Antibody Fv variants against a gammaproteobacterial SMI1/KNR4 family protein

The target is an SMI1/KNR4 family protein from Gammaproteobacteria: MFQNTFKPFSEDELPQGFNYPVKYLELSKNLKPLHSIPYFSWWFYDAVEPLDETMEIYFSLTGCKNLIVFARDGDWAACFDATDYSGDPKVLVYDLGNRENHYEKKILMNG

The starting Fv, with VH and VL each numbered sequentially, is: VH: EVQLVESGGGLVQPGGSLKLSCAASGFTFSKASMNWVRQAPGKGLEWVARIEAEMPSYDTYYADSVKDRFTISRDDSKNTAYLQMNNLKTEDTAVYYCARGAEFSPYIILYWGQGTLVTVSS VL: QTVVTQEPSLTVSPGGTVTLTCGSSTGAVTGSDHANWVQQKPGQAPRGLIGSTNYRISGTPARFSGSLLGGKAALTLSGVQPEDEAEYYCLLINRDGSVFGGGTKLTVL

Predicted structure:
Amino acid sequence: MFQNTFKPFSEDELPQGFNYPVKYLELSKNLKPLHSIPYFSWWFYDAVEPLDETMEIYFSLTGCKNLIVFARDGDWAACFDATDYSGDPKVLVYDLGNRENHYEKKILMNG
Amino acid sequence: EVQLVESGGGLVQPGGSLKLSCAASGFTFSKASMNWVRQAPGKGLEWVARIEAEMPSYDTYYADSVKDRFTISRDDSKNTAYLQMNNLKTEDTAVYYCARGAEFSPYIILYWGQGTLVTVSS
Amino acid sequence: QTVVTQEPSLTVSPGGTVTLTCGSSTGAVTGSDHANWVQQKPGQAPRGLIGSTNYRISGTPARFSGSLLGGKAALTLSGVQPEDEAEYYCLLINRDGSVFGGGTKLTVL
């Protein structure tokens, strides 16, 4: 089953100074461009819980503070660095089953 | 407010079958993993099974003691999780709890139901 | 097969501090073992307190805290109240499975 849209955490909840990447917001309204990518298996997070609580949960899951989760692929979680105020925040990707296993990307959605 | 209400427990003979239900409300059921945990009389808690949310793919996991006899399932349109128990043994006698996990996480169990008693006895 | 070990019983005075531990037969407990702590009072359903090492579940009093300590998961109660008398279960959740400890009976005297 393909995901067509998703709901980001509302701007009222975001840390002051943090802005979503423009591409992320575009994808939230139309994921069809990603449906043509072979073997794309990431699910974008549909915000249904408060951001503060979600960030606390992800601190416990990853050991890293200030993460805004935005996508999952199995045990893998992709998160924005909430302290990156550039408008193109750094992305941290964690293996929740082995949380020492992680890596950084500058722009996930352009790859 | 989160509510989890188990039902379907009762008395059954060894070798019999029983299907438990867990009716959920007060949260987005389709986004949460669901667990079954049991407690034999006078004993501790034993994890039984887990079913993931639709994201990533409704994966299921079982304790070795129940593998191939029990099947966990869910119906997101009814906000209900199920545990089909086949070939029941006397050691399956327990109170069965359903428990809600954190949204999109199998690693945190947040809320518990009140339980339903299953008695397997000749 | 993994065995999760907890102290069978502990006693603490009201207002005191106590730490319950949770060890694994497979080695040191890490953050990837995502320890959960569950409280159960006699005749009642279990209640989740702590998830994945140190996440305080909504409604858990601030006197409860979770951590990793000396290769074990730990639940620390600071300023223990009489109503904390209960059994406390540790649940380790990782890729290999989900396993409860035997529980710790906490007596408040």
């Amino acid at each position: 089953m393909f995901q067509n849209t998703f709901k980001p955490f509302s701007e009222d909840e975001l840390p002051q100074g943090f802005n979503y990447p423009v591409k992320y917001l575009e994808l939230s309204k139309n994921l069809k461009p990603l449906h043509s990518i072979p073997y794309f298996s990431w699910w974008f997070y549909d915000a249904v819980e408060p951001l503060d609580e979600t960030m606390e949960i992800y601190f416990s899951l990853t050991g890293c503070k200030n993460l805004i989760v935005f996508a999952r692929d199995g045990d893998w979680a992709a998160c924005f660095d909430a302290t990156d105020y550039s408008g193109d925040p750094k992305v941290l990707v964690y293996d929740l089953g082995n949380r020492e296993n992680h890596y950084e990307k500058k722009i996930l959605m352009n790859g | 407010e989160v509510q989890l209400v188990e039902s379907g427990g009762g008395l059954v003979q060894p070798g019999g079958s029983l299907k438990l239900s867990c009716a959920a409300s007060g949260f987005t059921f389709s986004k949460a993993s669901m667990n079954w945990v049991r407690q034999a009389p006078g004993k501790g808690l034993e994890w039984v099974a887990r079913i993931e949310a639709e994201m990533p793919s409704y994966d299921t996991y079982y304790a070795d003691s129940v593998k191939d006899r029990f099947t966990i399932s869910r119906d997101d349109s009814k906000n209900t999780a199920y545990l089909q128990m086949n070939n029941l043994k006397t050691e399956d006698t327990a109170v069965y709890y359903c428990a809600r996990g954190a949204e999109f996480s199998p690693y945190i169990i947040l809320y518990w139901g009140q339980g339903t008693l299953v008695t397997v006895s000749s | 097969q993994t065995v999760v070990t907890q102290e069978p019983s502990l006693t603490v005075s009201p207002g005191g501090t106590v730490t319950l531990t949770c060890g694994s037969s497979t080695g040191a407990v890490t953050g990837s073992d995502h320890a959960n702590w569950v409280q159960q009072k006699p005749g009642q359903a279990p209640r989740g307190l702590i998830g994945s090492t140190n996440y305080r579940i909504s409604g858990t009093p601030a006197r409860f805290s979770g951590s990793l300590l000396g290769g074990k998961a730990a639940l620390t109660l600071s300023g223990v109240q009489p109503e904390d008398e209960a059994e406390y279960y540790c649940l380790l959740i990782n890729r290999d499975g989900s396993v409860f400890g035997g529980g710790t009976k906490l007596t408040v005297l």

All structures and binding outcomes described here are predicted by computation rather than measured.

The first mutant changes VH glutamate 52 to arginine and VH phenylalanine 104 to tyrosine. Glu52, in CDR-H2, has no lasting contact with the target, while Phe104, in CDR-H3, rests on target Tyr45 and hydrogen-bonds through its backbone to target Arg72. The pair is computed to be favorable, and both mutations are carried forward. Arg52 forms a salt bridge with target Asp75, despite lying near the like charge of Arg72. Tyr104 keeps the old contacts and adds target Trp43. Either the new charge pair or the wider aromatic contact could account for the gain.

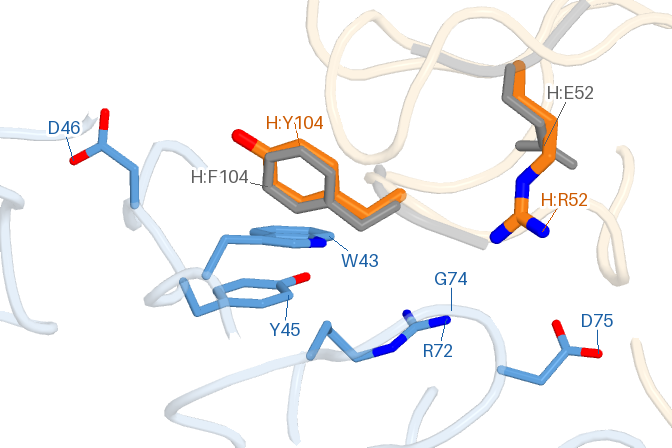
VH glutamate 52 to arginine and phenylalanine 104 to tyrosine, with old side chains in gray, new ones in orange and target residues, including Trp43, Tyr45, Arg72 and Asp75, in blue. In every panel, a dashed line is a polar contact in that particular model; the text goes by what most predictions agree on, which may be fewer bonds.

The next mutant changes VL glycine 51 to valine, at a framework position that only grazes target Ser60. Against the best design so far, this is computed to be strongly unfavorable, and glycine stays. No reliable binding arrangement is predicted, so there are no new contacts to interpret. The position may lack room for a branched side chain.

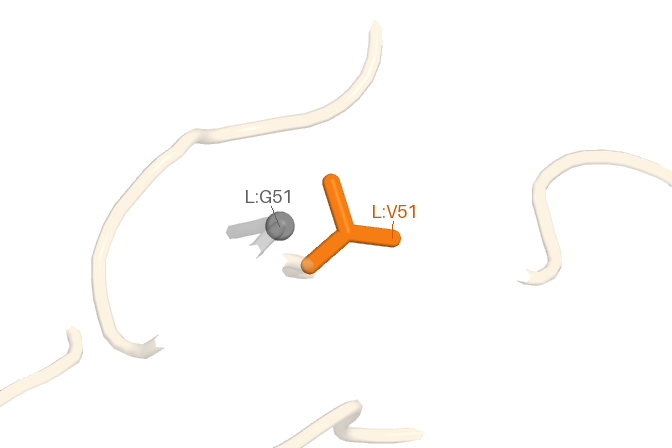
VL glycine 51 to valine, with no target residue near enough to draw.

In CDR-L1, VL histidine 34 is mutated to tyrosine. The histidine lies against target Leu61 and hydrogen-bonds to the backbone of target Leu96. The mutation is computed to be unfavorable and is dropped. Tyrosine keeps both interactions and also presses against Leu96, so the contacts do not explain the loss.

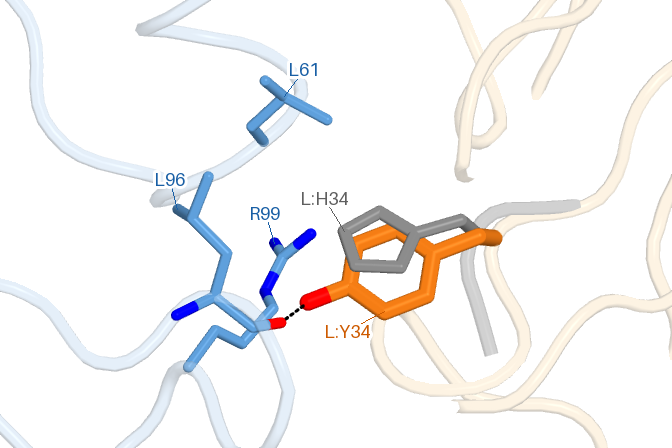
VL histidine 34 to tyrosine, beside target Leu61, Leu96 and Arg99.

Another mutant takes VH glutamate 103 to tyrosine. In the best design so far, this glutamate leans on target Tyr45. The change is computed to be favorable and is kept. Tyr103 sits against target Val48 and Glu49. A likely reason is that a neutral ring can cover the valine while removing a negative charge from an acidic part of the target.

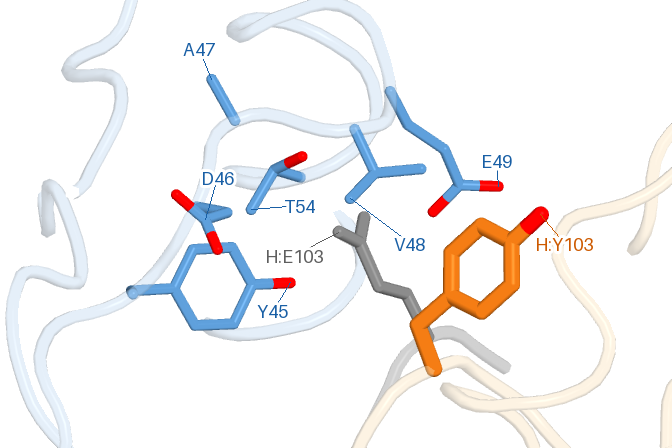
VH glutamate 103 to tyrosine, with target Tyr45, Asp46, Val48 and Glu49.

VH proline 56 to aspartate alters a CDR-H2 residue with no consistent target contact. This mutant is computed to be favorable and becomes the best design so far. Asp56 makes a salt bridge with target Arg72, and neighboring VH Met55 now reaches target Tyr45 and Arg72. VH Tyr104 gains target Phe9 but gives up its backbone hydrogen bond to Arg72. The carboxylate probably helps by balancing a positive charge that lies close to VH Arg52.

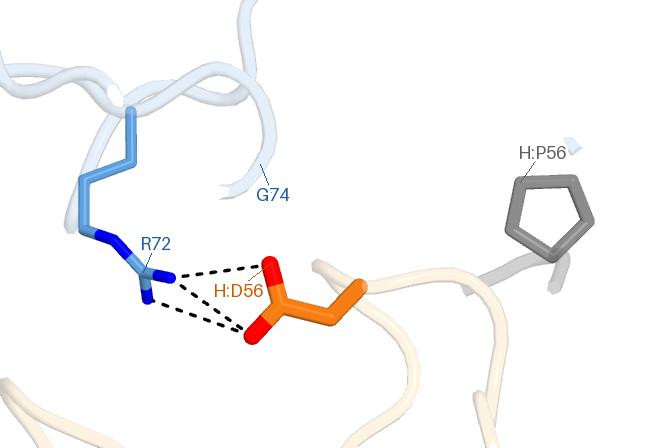
VH proline 56 to aspartate near target Arg72 and Gly74, with the old binder laid onto the new pose.

VL histidine 34 to valine again replaces the side chain that meets target Leu61 and the Leu96 backbone. It is computed to be unfavorable, so histidine remains. Valine still touches Leu61 but cannot supply the hydrogen bond, and VL Ser32 loses its bond to the backbone of target Arg99. Since tyrosine keeps the Leu96 bond and also fares worse, the site may need histidine's size and polarity together.

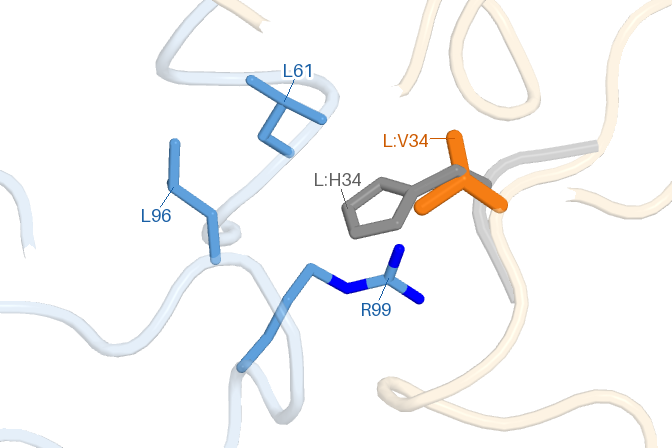
VL histidine 34 to valine, beside target Leu61, Leu96 and Arg99.

A double mutant changes VH arginine 100 to lysine and VL glycine 31 to glutamine. The old residues only brush target Glu49 and Arg99, respectively. Together the mutations are computed to be unfavorable, and neither is kept. Gln31 hydrogen-bonds to the backbone of target Ser60 and touches target Thr62, Gly63 and Arg99, while Lys100 finds no stable partner. VH Met55 and Tyr104 lose interactions with target Tyr45, which may outweigh what the glutamine adds.

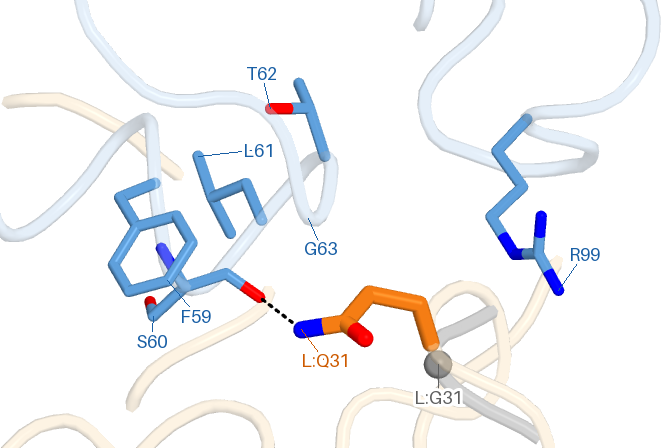
VL glycine 31 to glutamine, with target Ser60, Thr62, Gly63 and Arg99.

VH arginine 52 to asparagine is paired with VH tyrosine 107 to isoleucine. Both old residues engage target Asp75, by a salt bridge and a hydrogen bond respectively, and Tyr107 also covers target Leu96. This combination is computed to be strongly unfavorable and is discarded. Asn52 makes no lasting contact, Ile107 touches target Leu61 instead, and the bridge from VH Asp56 to target Arg72 disappears. Depriving Asp75 of both partners is a plausible cause, though the two mutations cannot be judged separately.

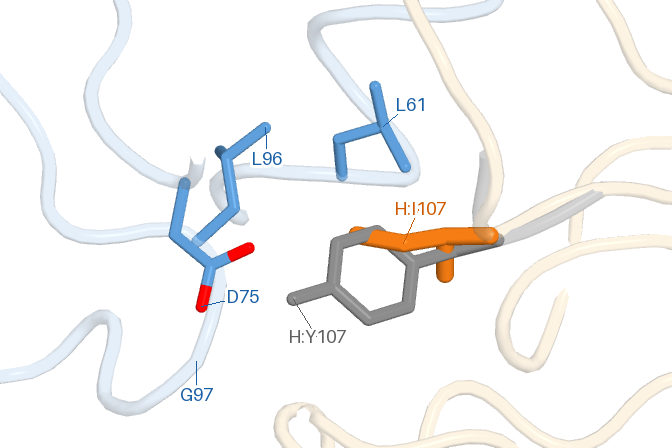
VH tyrosine 107 to isoleucine, among target Leu61, Asp75, Leu96 and Gly97.

In CDR-L2, VL tyrosine 55 to lysine replaces a ring lying across Glu56 and Ile57 of a target helix. The result is computed to be strongly unfavorable, and tyrosine is retained. Lysine touches the same residues and adds salt bridges to target Glu53 and Glu56. Such charge pairs, if exposed to water, may be a poor trade for a broad aromatic face.

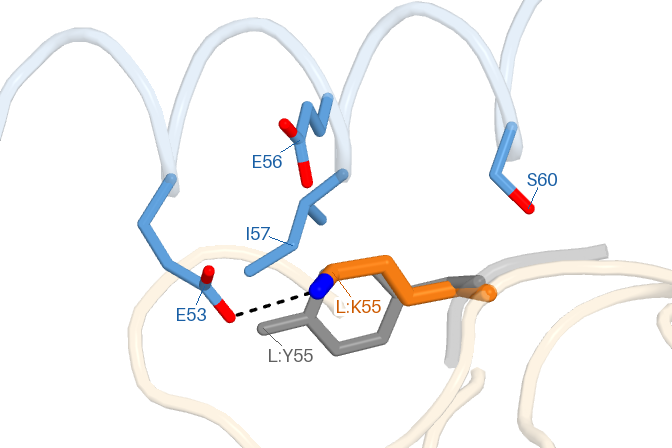
VL tyrosine 55 to lysine, with target Glu53, Glu56, Ile57 and Ser60.

The following mutant combines VH methionine 55 to leucine with VH serine 105 to phenylalanine. Met55 spans target Trp43, Tyr45 and Arg72, and Ser105 touches target Leu61. Computed to be strongly unfavorable, the pair is set aside. Leu55 meets target Met1 and Trp43, Phe105 meets target Leu61 and Leu96, and the binder shifts, losing the VH Asp56 salt bridge. Branching at 55, bulk at 105 or both could be displacing it.

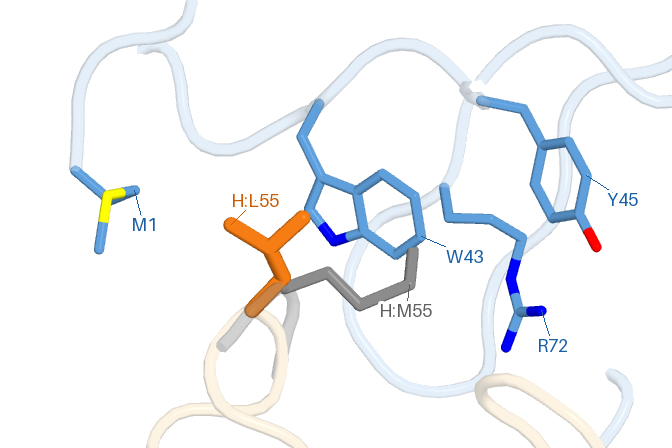
VH methionine 55 to leucine, with target Met1, Trp43, Tyr45 and Arg72.

VH serine 105 to tryptophan changes only the small residue beside target Leu61. It is computed to be strongly unfavorable and is not kept. The indole reaches target Leu61, Arg72 and Leu96, but VH Met55 loses target Tyr45, and VH Tyr104 loses target Phe9 and its backbone bond to Tyr45. The large ring seems to gain contacts at its neighbors' expense.

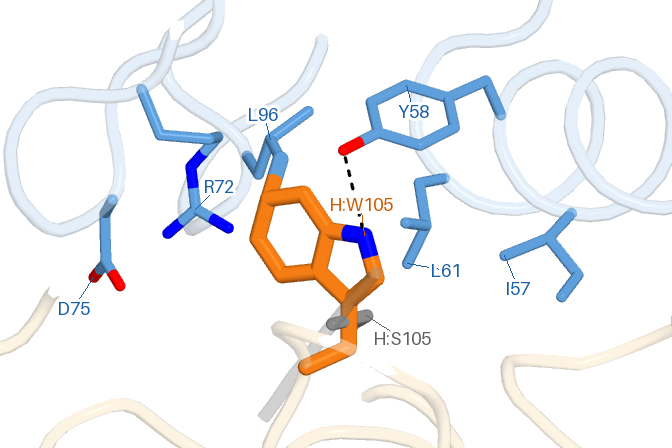
VH serine 105 to tryptophan, with target Leu61, Arg72 and Leu96 among the residues drawn.

VH serine 105 to tyrosine puts a different ring at the same Leu61 contact. This is computed to be unfavorable, though less severely, and serine stays. Tyr105 lies along target Ile57, Tyr58 and Leu61, while VH Glu54 loses target Trp43 and VH Met55 loses target Tyr45 and Arg72. Bulk here again appears to disturb the seating of CDR-H2.

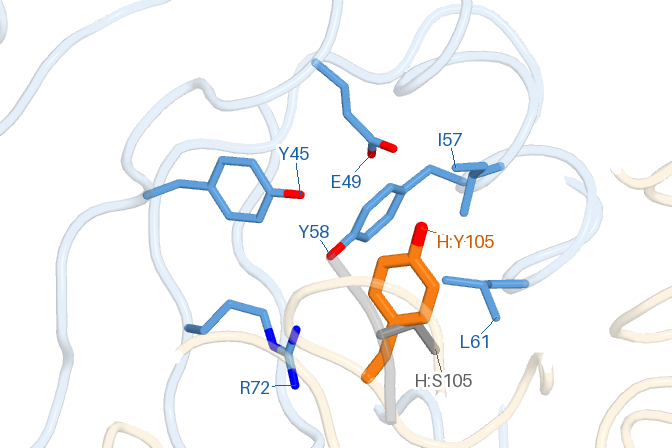
VH serine 105 to tyrosine, near target Ile57, Tyr58, Leu61 and Arg72.

VH isoleucine 108 to histidine replaces another residue resting on target Leu61. The mutation is computed to be roughly neutral, and the best design so far is unchanged. Histidine preserves that contact and adds a hydrogen bond to target Ser60, which may only repay the cost of taking a polar ring out of water.

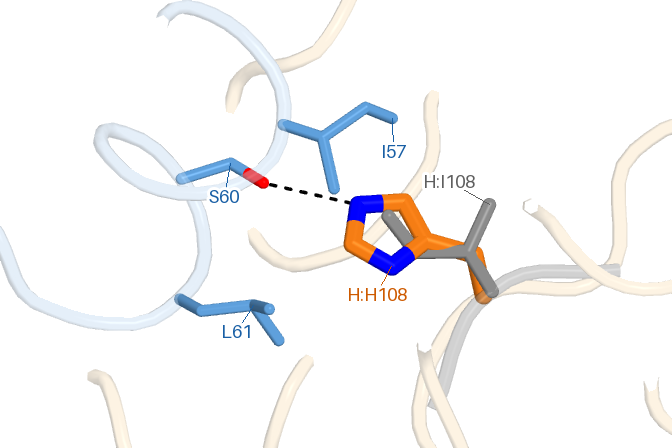
VH isoleucine 108 to histidine, beside target Ile57, Ser60 and Leu61.

VH methionine 55 to arginine comes with the reversion of VH tyrosine 103 to glutamate. Met55 touches target Trp43, Tyr45 and Arg72, and Tyr103 touches target Val48 and Glu49. The mutant is computed to be unfavorable and is dropped. Arg55 meets target Gln3 and Trp43, Glu103 keeps only Val48, and the VH Asp56 salt bridge is lost. Either new residue may suffer from a nearby like charge on the target, Arg72 for the arginine and Glu49 for the glutamate.

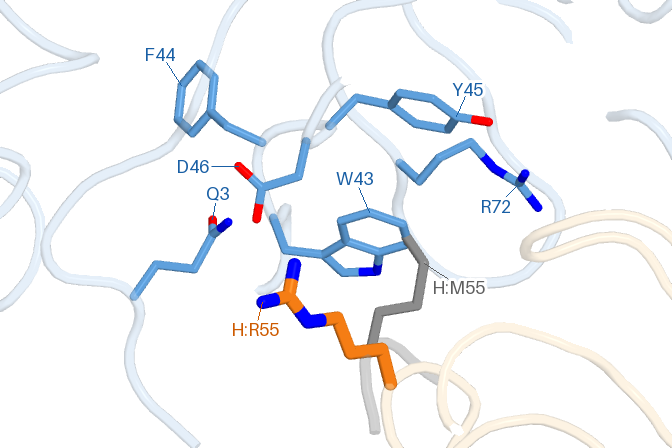
VH methionine 55 to arginine, with target Gln3, Trp43, Tyr45 and Arg72.

VH proline 106 to tryptophan enlarges a residue in marginal contact with target Arg72. Its effect is computed to be about neutral, so proline stays. Trp106 lies against target Gly74 and Asp75, while VH Glu54 loses target Trp43 and VH Met55 loses target Tyr45. The gains and losses may cancel.

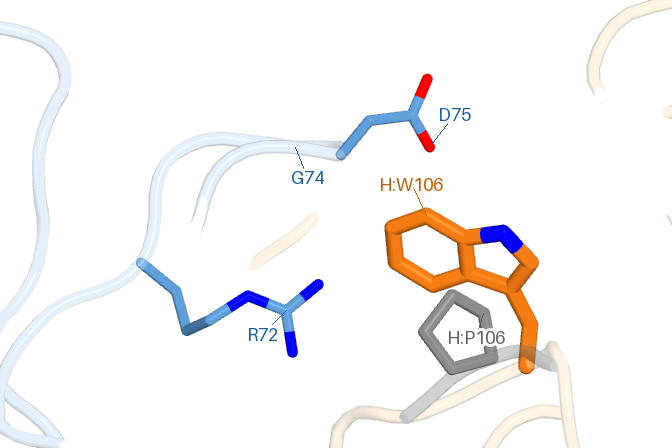
VH proline 106 to tryptophan, beside target Arg72, Gly74 and Asp75.

The best design overall carries four VH mutations: glutamate 52 to arginine, proline 56 to aspartate, glutamate 103 to tyrosine and phenylalanine 104 to tyrosine. It is computed to be far more favorable than the start, with a confidently predicted interface. Its sequence is: VH: EVQLVESGGGLVQPGGSLKLSCAASGFTFSKASMNWVRQAPGKGLEWVARIRAEMDSYDTYYADSVKDRFTISRDDSKNTAYLQMNNLKTEDTAVYYCARGAYYSPYIILYWGQGTLVTVSS VL: QTVVTQEPSLTVSPGGTVTLTCGSSTGAVTGSDHANWVQQKPGQAPRGLIGSTNYRISGTPARFSGSLLGGKAALTLSGVQPEDEAEYYCLLINRDGSVFGGGTKLTVL

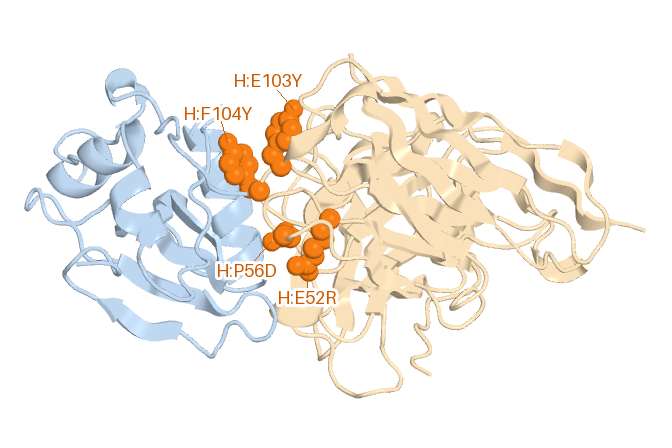
The whole final complex, with the target in pale blue, the binder in pale orange and side chains that differ from the start as orange spheres.

The predictions favor a binder that complements target Arg72 and Asp75, with aspartate at VH 56, arginine at VH 52 and a hydrogen-bonding tyrosine at VH 107, although only the aspartate is tested alone. They favor tyrosines at VH 103 and 104 over the target patch of Tyr45, Val48 and Glu49, flanked by a flexible VH Met55 on target Trp43 and by VH Lys31 paired with target Asp46. Along the target helix, they favor an aromatic ring at VL 55 against Glu56 and Ile57, and histidine at VL 34 against Leu61, where VH 108 accepts either isoleucine or histidine.

The predictions argue against glutamate at VH 103, large rings in place of VH Ser105, valine in place of VL Gly51 and lysine in place of VL Tyr55. Extra contacts at one position often bring no predicted benefit, particularly when they loosen the arrangement around target Tyr45 and Arg72.